The starting design is a 93-residue helical minibinder that lays its third helix across WhiB, a transcriptional regulator from Actinomycetes, with the following loop and fourth helix in support.

Target sequence: MEDAACRDVDPELFFPISDRGPGAQQAAEAKAICGRCPVRDRCLSYALDAGLDFGIFGGLTQEERRELTRRRRTADSESSTGAGAA

Starting binder: SFRLRRVRELVDEVIDEIERTGRMTPKIERNMDRINRYLREMMPTPSSSPGRYRLTKLLGYLFMIYIEQDTFDSEEDLLAYVLNRMKHIRRNL

Predicted structure:
């Protein structure tokens, strides 16, 4: 049985209005809780699949998730072009 | 507001069903699926809208249920968690 730390806190914590200024401390706290969460990777995958535009999911902000998607798209393009090690 | 009223009704039905039956019934699952669909359909196109932030937050509360529902050892604990999240959604509608 996995005991998920994030289910023990107020879910509002994961929705800071910004990740800078007053919201930066809230975002950092949410990320720390996600770091201890046994379902963190599932949570991140769900947020990526659903295209969530806000909130801390899987320990990442919306900007970090957008950047992760962008990196994967760039890597896929380069991988497609460079495929053929066979 | 029409879809928002529907979401309120669906959430209230989940709360009532849990309190009445003490069981995770198909009605609860169907209502959660419909809440998800209504919230996604209500999402405004401009991503910077305050309404979009609020609706994404409500979707997040619902997603936490889906992600965590198989982590509970007992149906009673799962239902307490679902009830708690539905009340958070209700309060923010």
């Amino acid at each position: 049985m996995e005991d998920a730390a994030c289910r023990d806190v107020d879910p509002e914590l994961f929705f800071p209005i910004s990740d800078r200024g007053p919201g930066a401390q809230q975002a950092a706290e949410a990320k720390a809780i996600c770091g201890r969460c046994p379902v963190r990777d599932r949570c991140l995958s769900y947020a990526l699949d659903a295209g969530l535009d806000f909130g801390i999911f899987g320990g990442l902000t919306q900007e970090e998730r957008r950047e992760l998607t962008r990196r994967r798209r760039t890597a896929d393009s380069e991988s497609s072009t460079g495929a053929g090690a066979a | 507001s029409f879809r928002l009223r529907r979401v309120r009704e669906l959430v209230d039905e989940v709360i009532d069903e849990i309190e009445r039956t003490g069981r995770m019934t198909p009605k609860i699952e169907r209502n959660m699926d419909r809440i998800n669909r209504y919230l996604r359909e209500m999402m405004p196109t401009p991503s910077s809208s305050p309404g979009r932030y609020r609706l994404t937050k409500l979707l997040g509360y619902l997603f936490m249920i889906y992600i965590e529902q198989d982590t509970f050892d007992s149906e009673e604990d799962l239902l307490a968690y679902v009830l708690n999240r539905m009340k958070h959604i209700r309060r923010n509608l």

Helix 3 covers a largely hydrophobic surface that includes the target's P11, F14, F15, Y46, L52 and F54. Around it, the binder's R52, K57 and D70 form salt bridges with the target's D53, E12 and R42, respectively. Every structure here is computed, and every verdict on binding is a prediction rather than a measurement. Each design mutates the baseline, the best binder so far.

S47T/Y53F/F72M leaves predicted binding about the same, and the baseline stays. On binder helix 3, F53 still touches the target's F15 and F54 but has no hydroxyl to bond to the F15 backbone. In the loops, M72 takes over the contact with target R7, while T47 gives up a faint one with target D53. The hydroxyl looks dispensable.

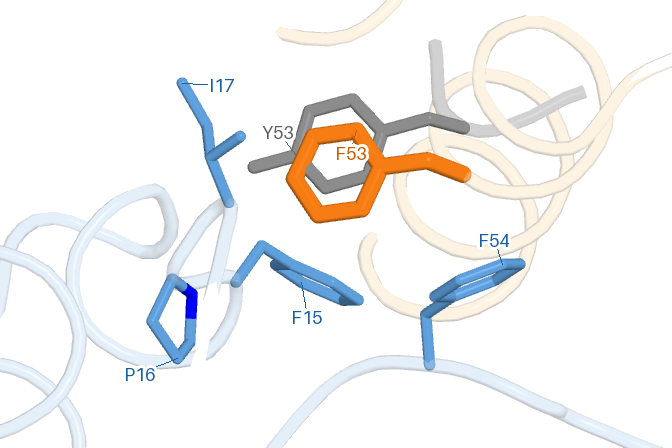
Y53F beside target F15 and F54, with the old side chain gray, the new one orange and target residues blue. These views use one predicted model apiece and draw its polar contacts as dashes; only those that persist from model to model count as bonds in the text.

R40Q/R85V is expected to be a weaker binder. Before, R40 on helix 2 grazed target A50, and R85 on helix 4 rested against target P11. The variant has no reliably modelled pose, so the contacts cannot say which mutation matters.

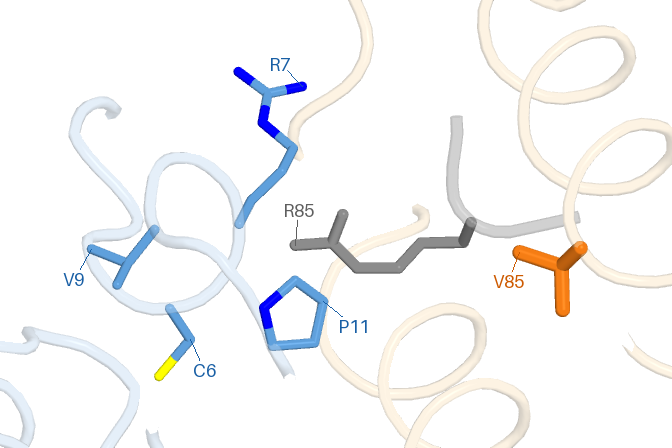
R85V near target R7 and P11.

T56D/Y61F, both on helix 3, comes out ahead in the prediction and becomes the baseline. Where threonine only touched target F54, D56 also reaches target L52 and hydrogen-bonds to the backbone of D53 and F54. Those bonds may outweigh the nearby negative charge of target D53. F61 loses the tyrosine's hydrogen bond to target E12 but stays against P11 and F15. Neither mutation can be credited alone.

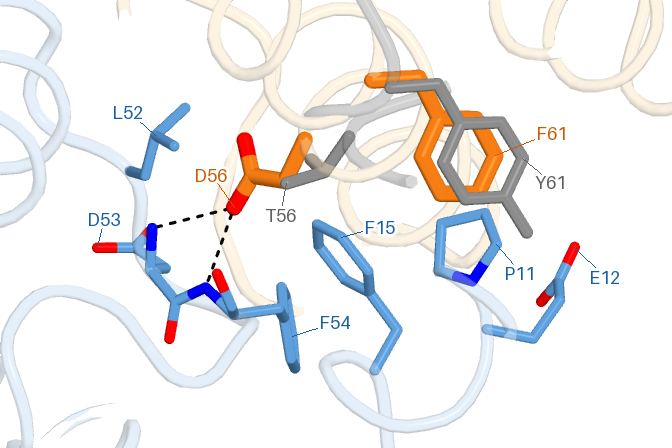
T56D and Y61F among target P11, E12, F15, L52, D53 and F54.

R52D is predicted to be very damaging. The arginine on helix 3 paired with target D53, lay against F54 and bonded to the G51 backbone; aspartate holds none of these. Binder S47 also loses its hydrogen bond to D53. A short acid is probably a poor match for this already acidic loop.

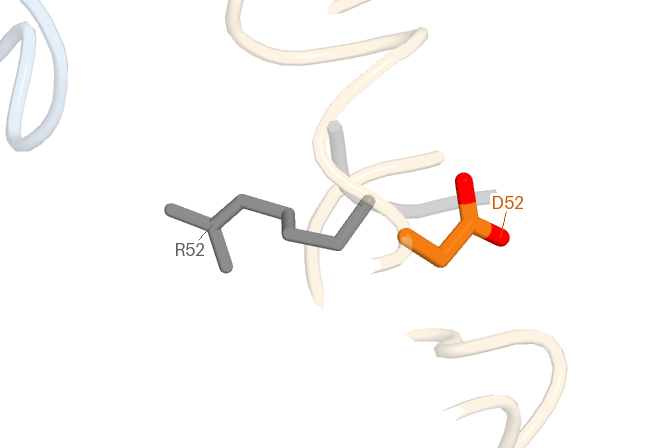
R52D, with the old binder laid onto the new pose and no target residue close enough to draw.

I67A is expected to be a stronger binder and is carried forward. On helix 3, alanine keeps the isoleucine's contacts with target V39, R42, C43 and Y46, including the backbone hydrogen bond to R42. Binder E68 now reaches V39 as well. A methyl group seems sufficient here, and may let the helix settle more comfortably.

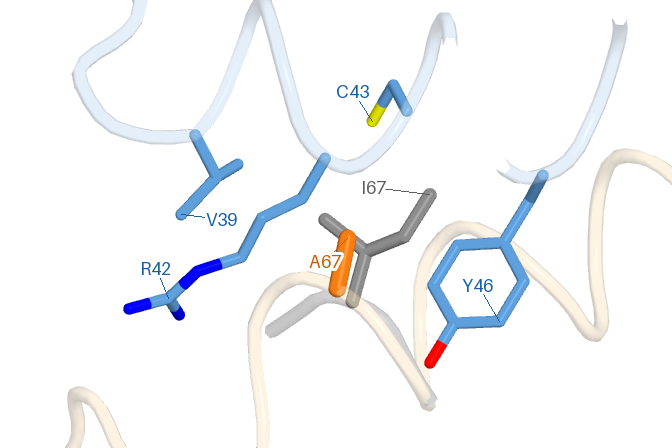
I67A facing target V39, R42, C43 and Y46.

E68L/R85H falls far behind in the prediction. L68 on helix 3 still meets target R7 and V39, and H85 still meets P11, so the local contacts explain little. Farther off, binder R52 loses its bond to the target's G51 backbone and S47 leaves D53, suggesting a shift in the pose.

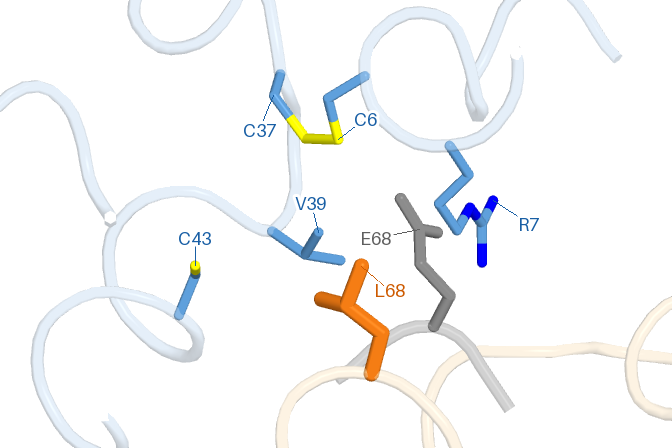
E68L near target R7 and V39.

With E68A/N92Q, predicted binding holds level and the baseline is unchanged. A68 keeps target R7 but no longer reaches V39, while Q92 on helix 4 preserves the hydrogen bond to target E12. Binder T71 gains a backbone bond to R7, which may compensate. The acid at position 68 does not appear essential.

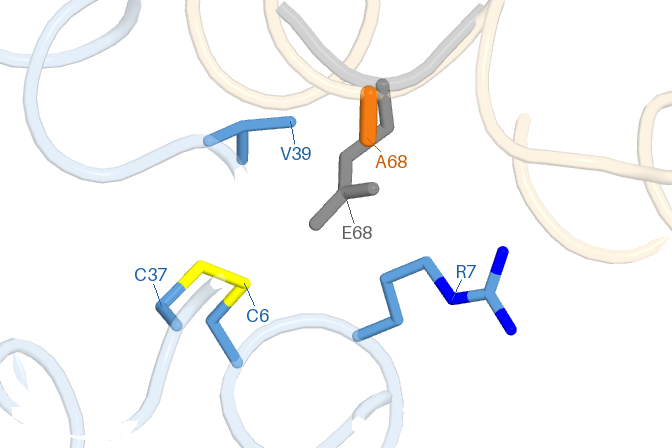
E68A beside target R7 and V39.

G60S/E68A comes out behind in the prediction. A68 again loses target V39. On helix 3, glycine only brushed target F15, L52 and F57, whereas serine sits against both phenylalanines. Since E68A was tolerated alongside N92Q, G60S is the likelier cause, perhaps because it pushes a polar group into a tight, oily space.

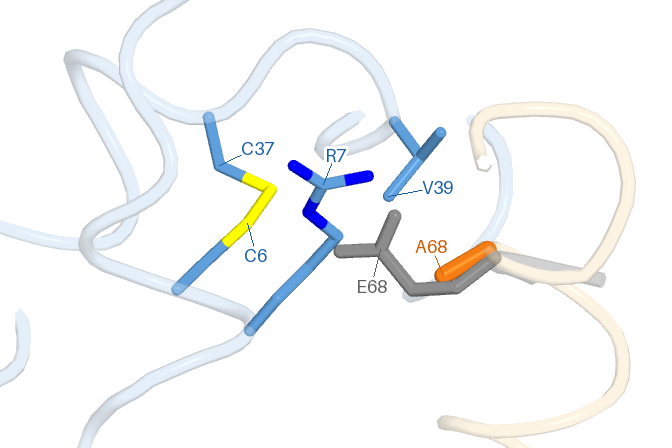
E68A with target C6, R7, C37 and V39.

S49Y/F63I is predicted to be advantageous and becomes the baseline. Loop position 49 has no lasting target contact with either side chain. On helix 3, I63 keeps target Y46 and L52 but lets go of A50. Binder M64 gains target F57, while A67 loses V39 and R42 as packing partners. The smaller hydrophobe may seat the helix better, though its effect is not isolated.

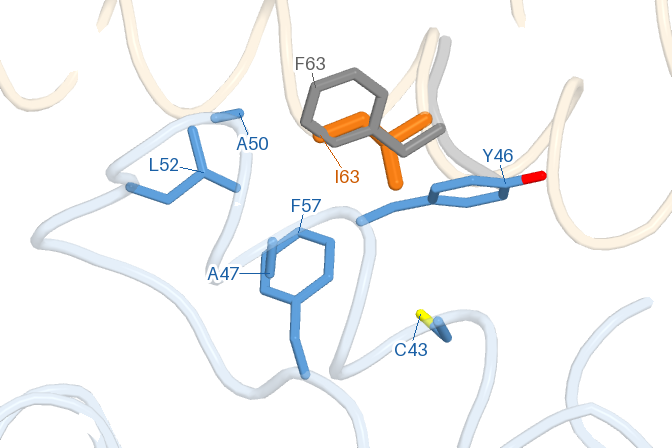
F63I among target Y46, A50, L52 and F57.

R52L/Y81E is expected to be a much weaker binder. It removes the arginine that engaged target G51, D53 and F54, and swaps the helix 4 tyrosine lying against target R7 for an acid. No dependable pose emerges. Losing the arginine fits the R52D result, but Y81E could contribute too.

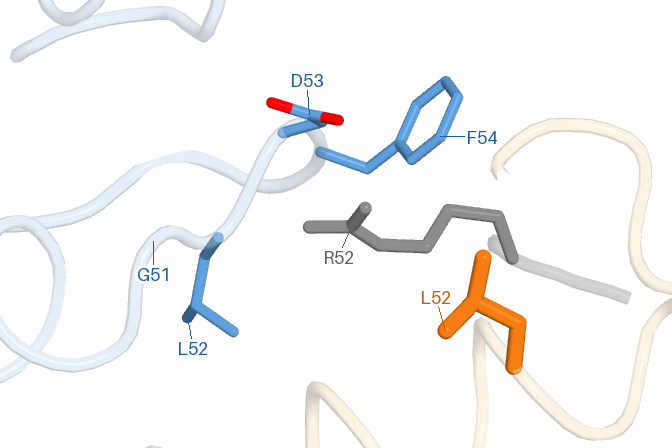
R52L, with the variant laid onto the earlier pose near target G51, L52, D53 and F54.

The prediction puts D56N/R85H/H88R behind the baseline. N56 keeps the backbone bonds to target D53 and F54 without the charge conflict, H85 stays on P11, and R88 on helix 4 adds a salt bridge to target D10. That all looks favorable, but binder S47 loses its bond to D53 and R52 its bond to G51. A weakened grip on that target loop may outweigh the new ion pair.

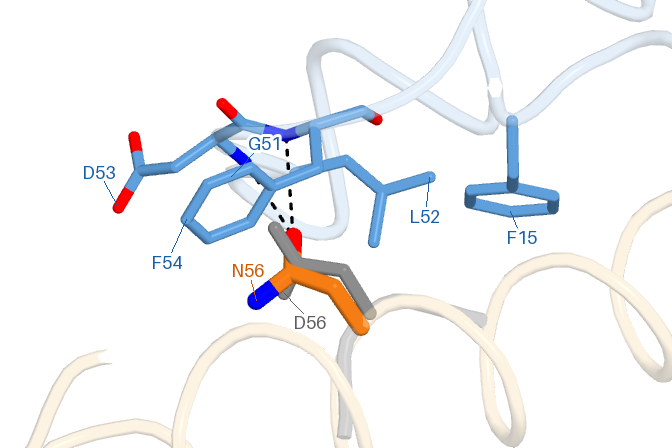
D56N beside target L52, D53 and F54.

A67G/F72D is predicted to do serious damage. Glycine barely reaches target C43 and Y46, which alanine touched, and the backbone bond to R42 disappears. In the loop, D72 abandons target R7, although binder E68 and D73 now form salt bridges with it. Those apparently cannot replace the lost packing, and glycine may also loosen the helix.

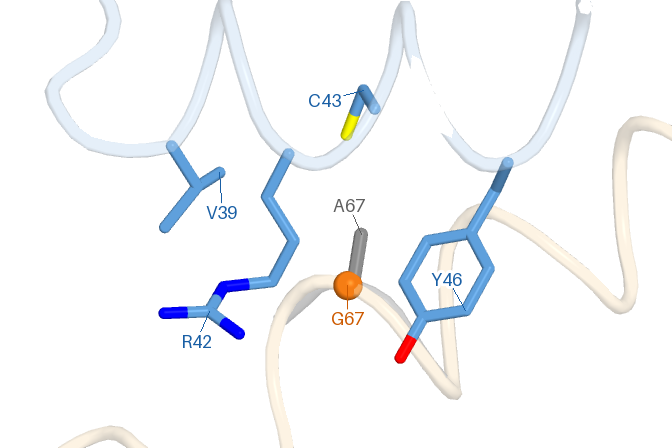
A67G opposite target V39, R42, C43 and Y46.

R85H by itself is predicted to be tolerated, with no gain to carry forward. Histidine rests against target P11 just as arginine did. This points to the accompanying mutations as the likelier trouble in the earlier designs containing R85H, although E68L was tried on an older baseline.

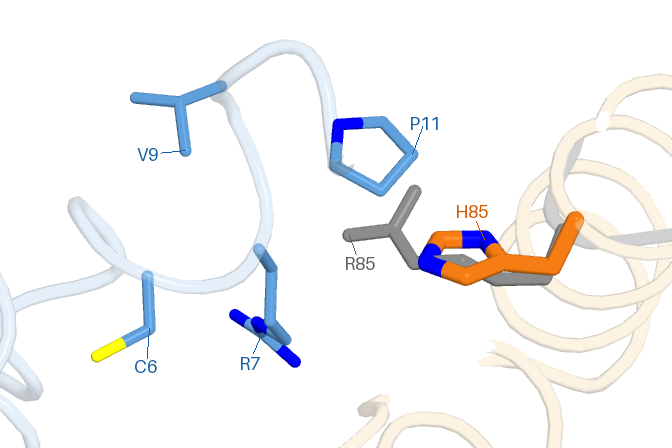
R85H near target R7 and P11.

A67L/D70K lands far behind in the prediction. Leucine touches target R42, C43 and Y46 but loses the backbone bond to R42. In the adjoining loop, K70 breaks the salt bridge to that same arginine and makes no stable contact. Extra bulk and a reversed charge could both be at fault.

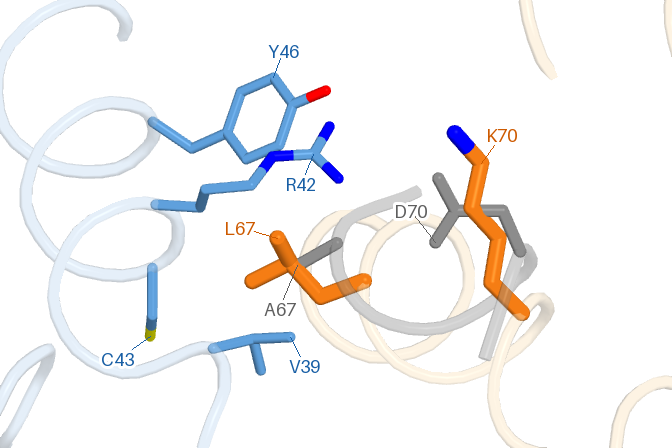
A67L and D70K by target V39, R42, C43 and Y46.

F2Y makes no real difference to predicted binding, so the baseline stands. This helix 1 position has no persistent contact with the target, with or without the hydroxyl.

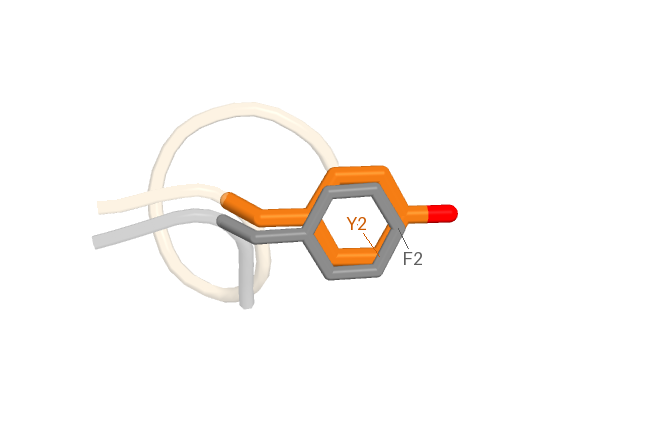
F2Y, with no target residue near enough to draw.

D12N/Y53S/R85H is expected to be a stronger binder and takes over as the baseline. N12 on helix 1 stays clear of the target, and H85 keeps P11. Binder S53 retains target F54 but releases F15, which M64 now touches, while H88 gains a hydrogen bond to target E12. Binder R52 loses its salt bridge to D53, so that pairing is apparently not required. R85H was neutral alone, and the smaller side chain at 53 may allow repacking, but D12N cannot be ruled out.

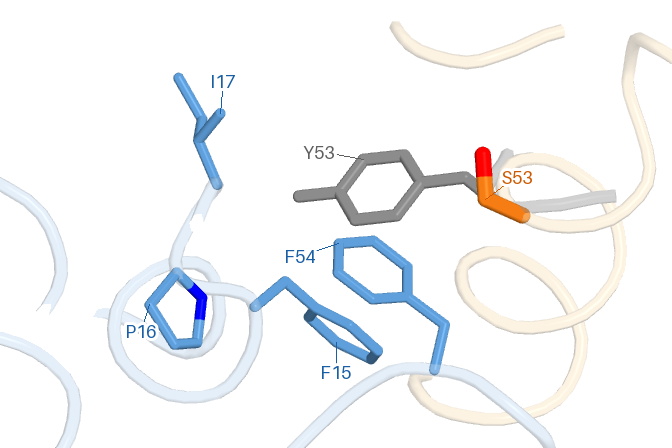
Y53S near target F15 and F54.

G60I/A67E is predicted to be highly damaging, and no convincing pose is found. Both mutations enlarge small helix 3 residues that faced the target, G60 at F15, L52 and F57, and A67 at C43 and Y46. Crowding is a plausible cause, with the added cost of burying a charge at 67.

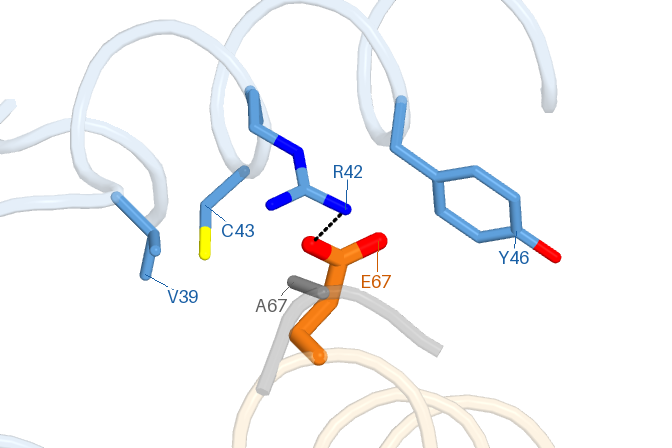
A67E against target V39, R42, C43 and Y46.

S47D/Y81K comes out behind in the prediction. The loop serine hydrogen-bonded to target D53, and aspartate puts a like charge beside it instead. On helix 4, K81 trades the tyrosine's packing against target R7 for a bond to its backbone. Repulsion and lost packing may both contribute.

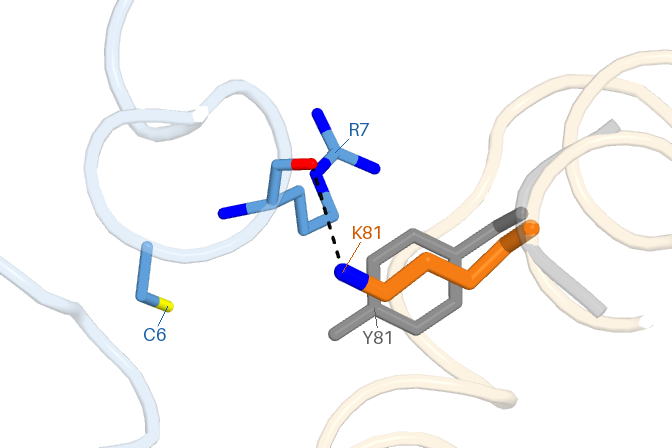
Y81K near target C6 and R7.

The best design overall is therefore the D12N/Y53S/R85H baseline, which also carries S49Y, T56D, Y61F, F63I and I67A. It has a confidently modelled interface and is predicted to bind far better than the start.

Final binder: SFRLRRVRELVNEVIDEIERTGRMTPKIERNMDRINRYLREMMPTPSSYPGRSRLDKLLGFLIMIYAEQDTFDSEEDLLAYVLNHMKHIRRNL

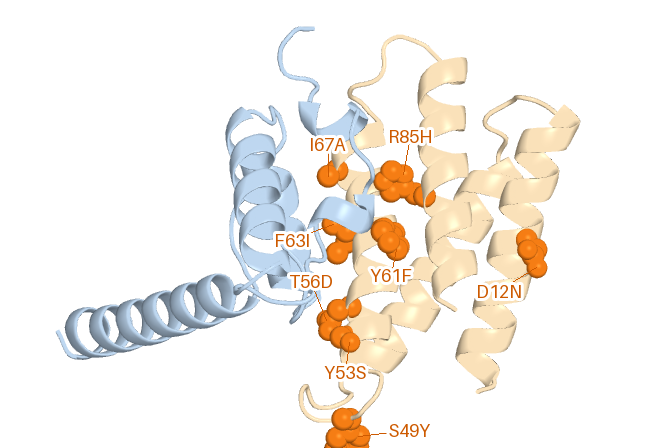
The final complex, with the target pale blue, the binder pale orange and the changed side chains as orange spheres.

For this target, the predictions favor a closely fitted helix 3, with the binder's hydrophobic F61, I63 and M64 covering the target's P11, F14, F15, Y46, L52 and F57. Small residues belong between them: glycine at 60 and alanine at 67. Designs with anything larger at either site, or with glycine at 67, fare worse, and position 53 needs no aromatic ring.

Around that core, the predictions favor binder S47, R52 and D56 hydrogen-bonding to the target's G51–F54 loop, D70 paired with target R42, and K57, H88 and N92 around target E12. They also favor keeping hydrophobic or aromatic side chains at 72 and 81 against target R7. The changes to avoid are an acid at 52 and, on the less certain evidence of combined mutations, an acid at 47, leucine at 68, lysine at 70 and charges at 72 or 81.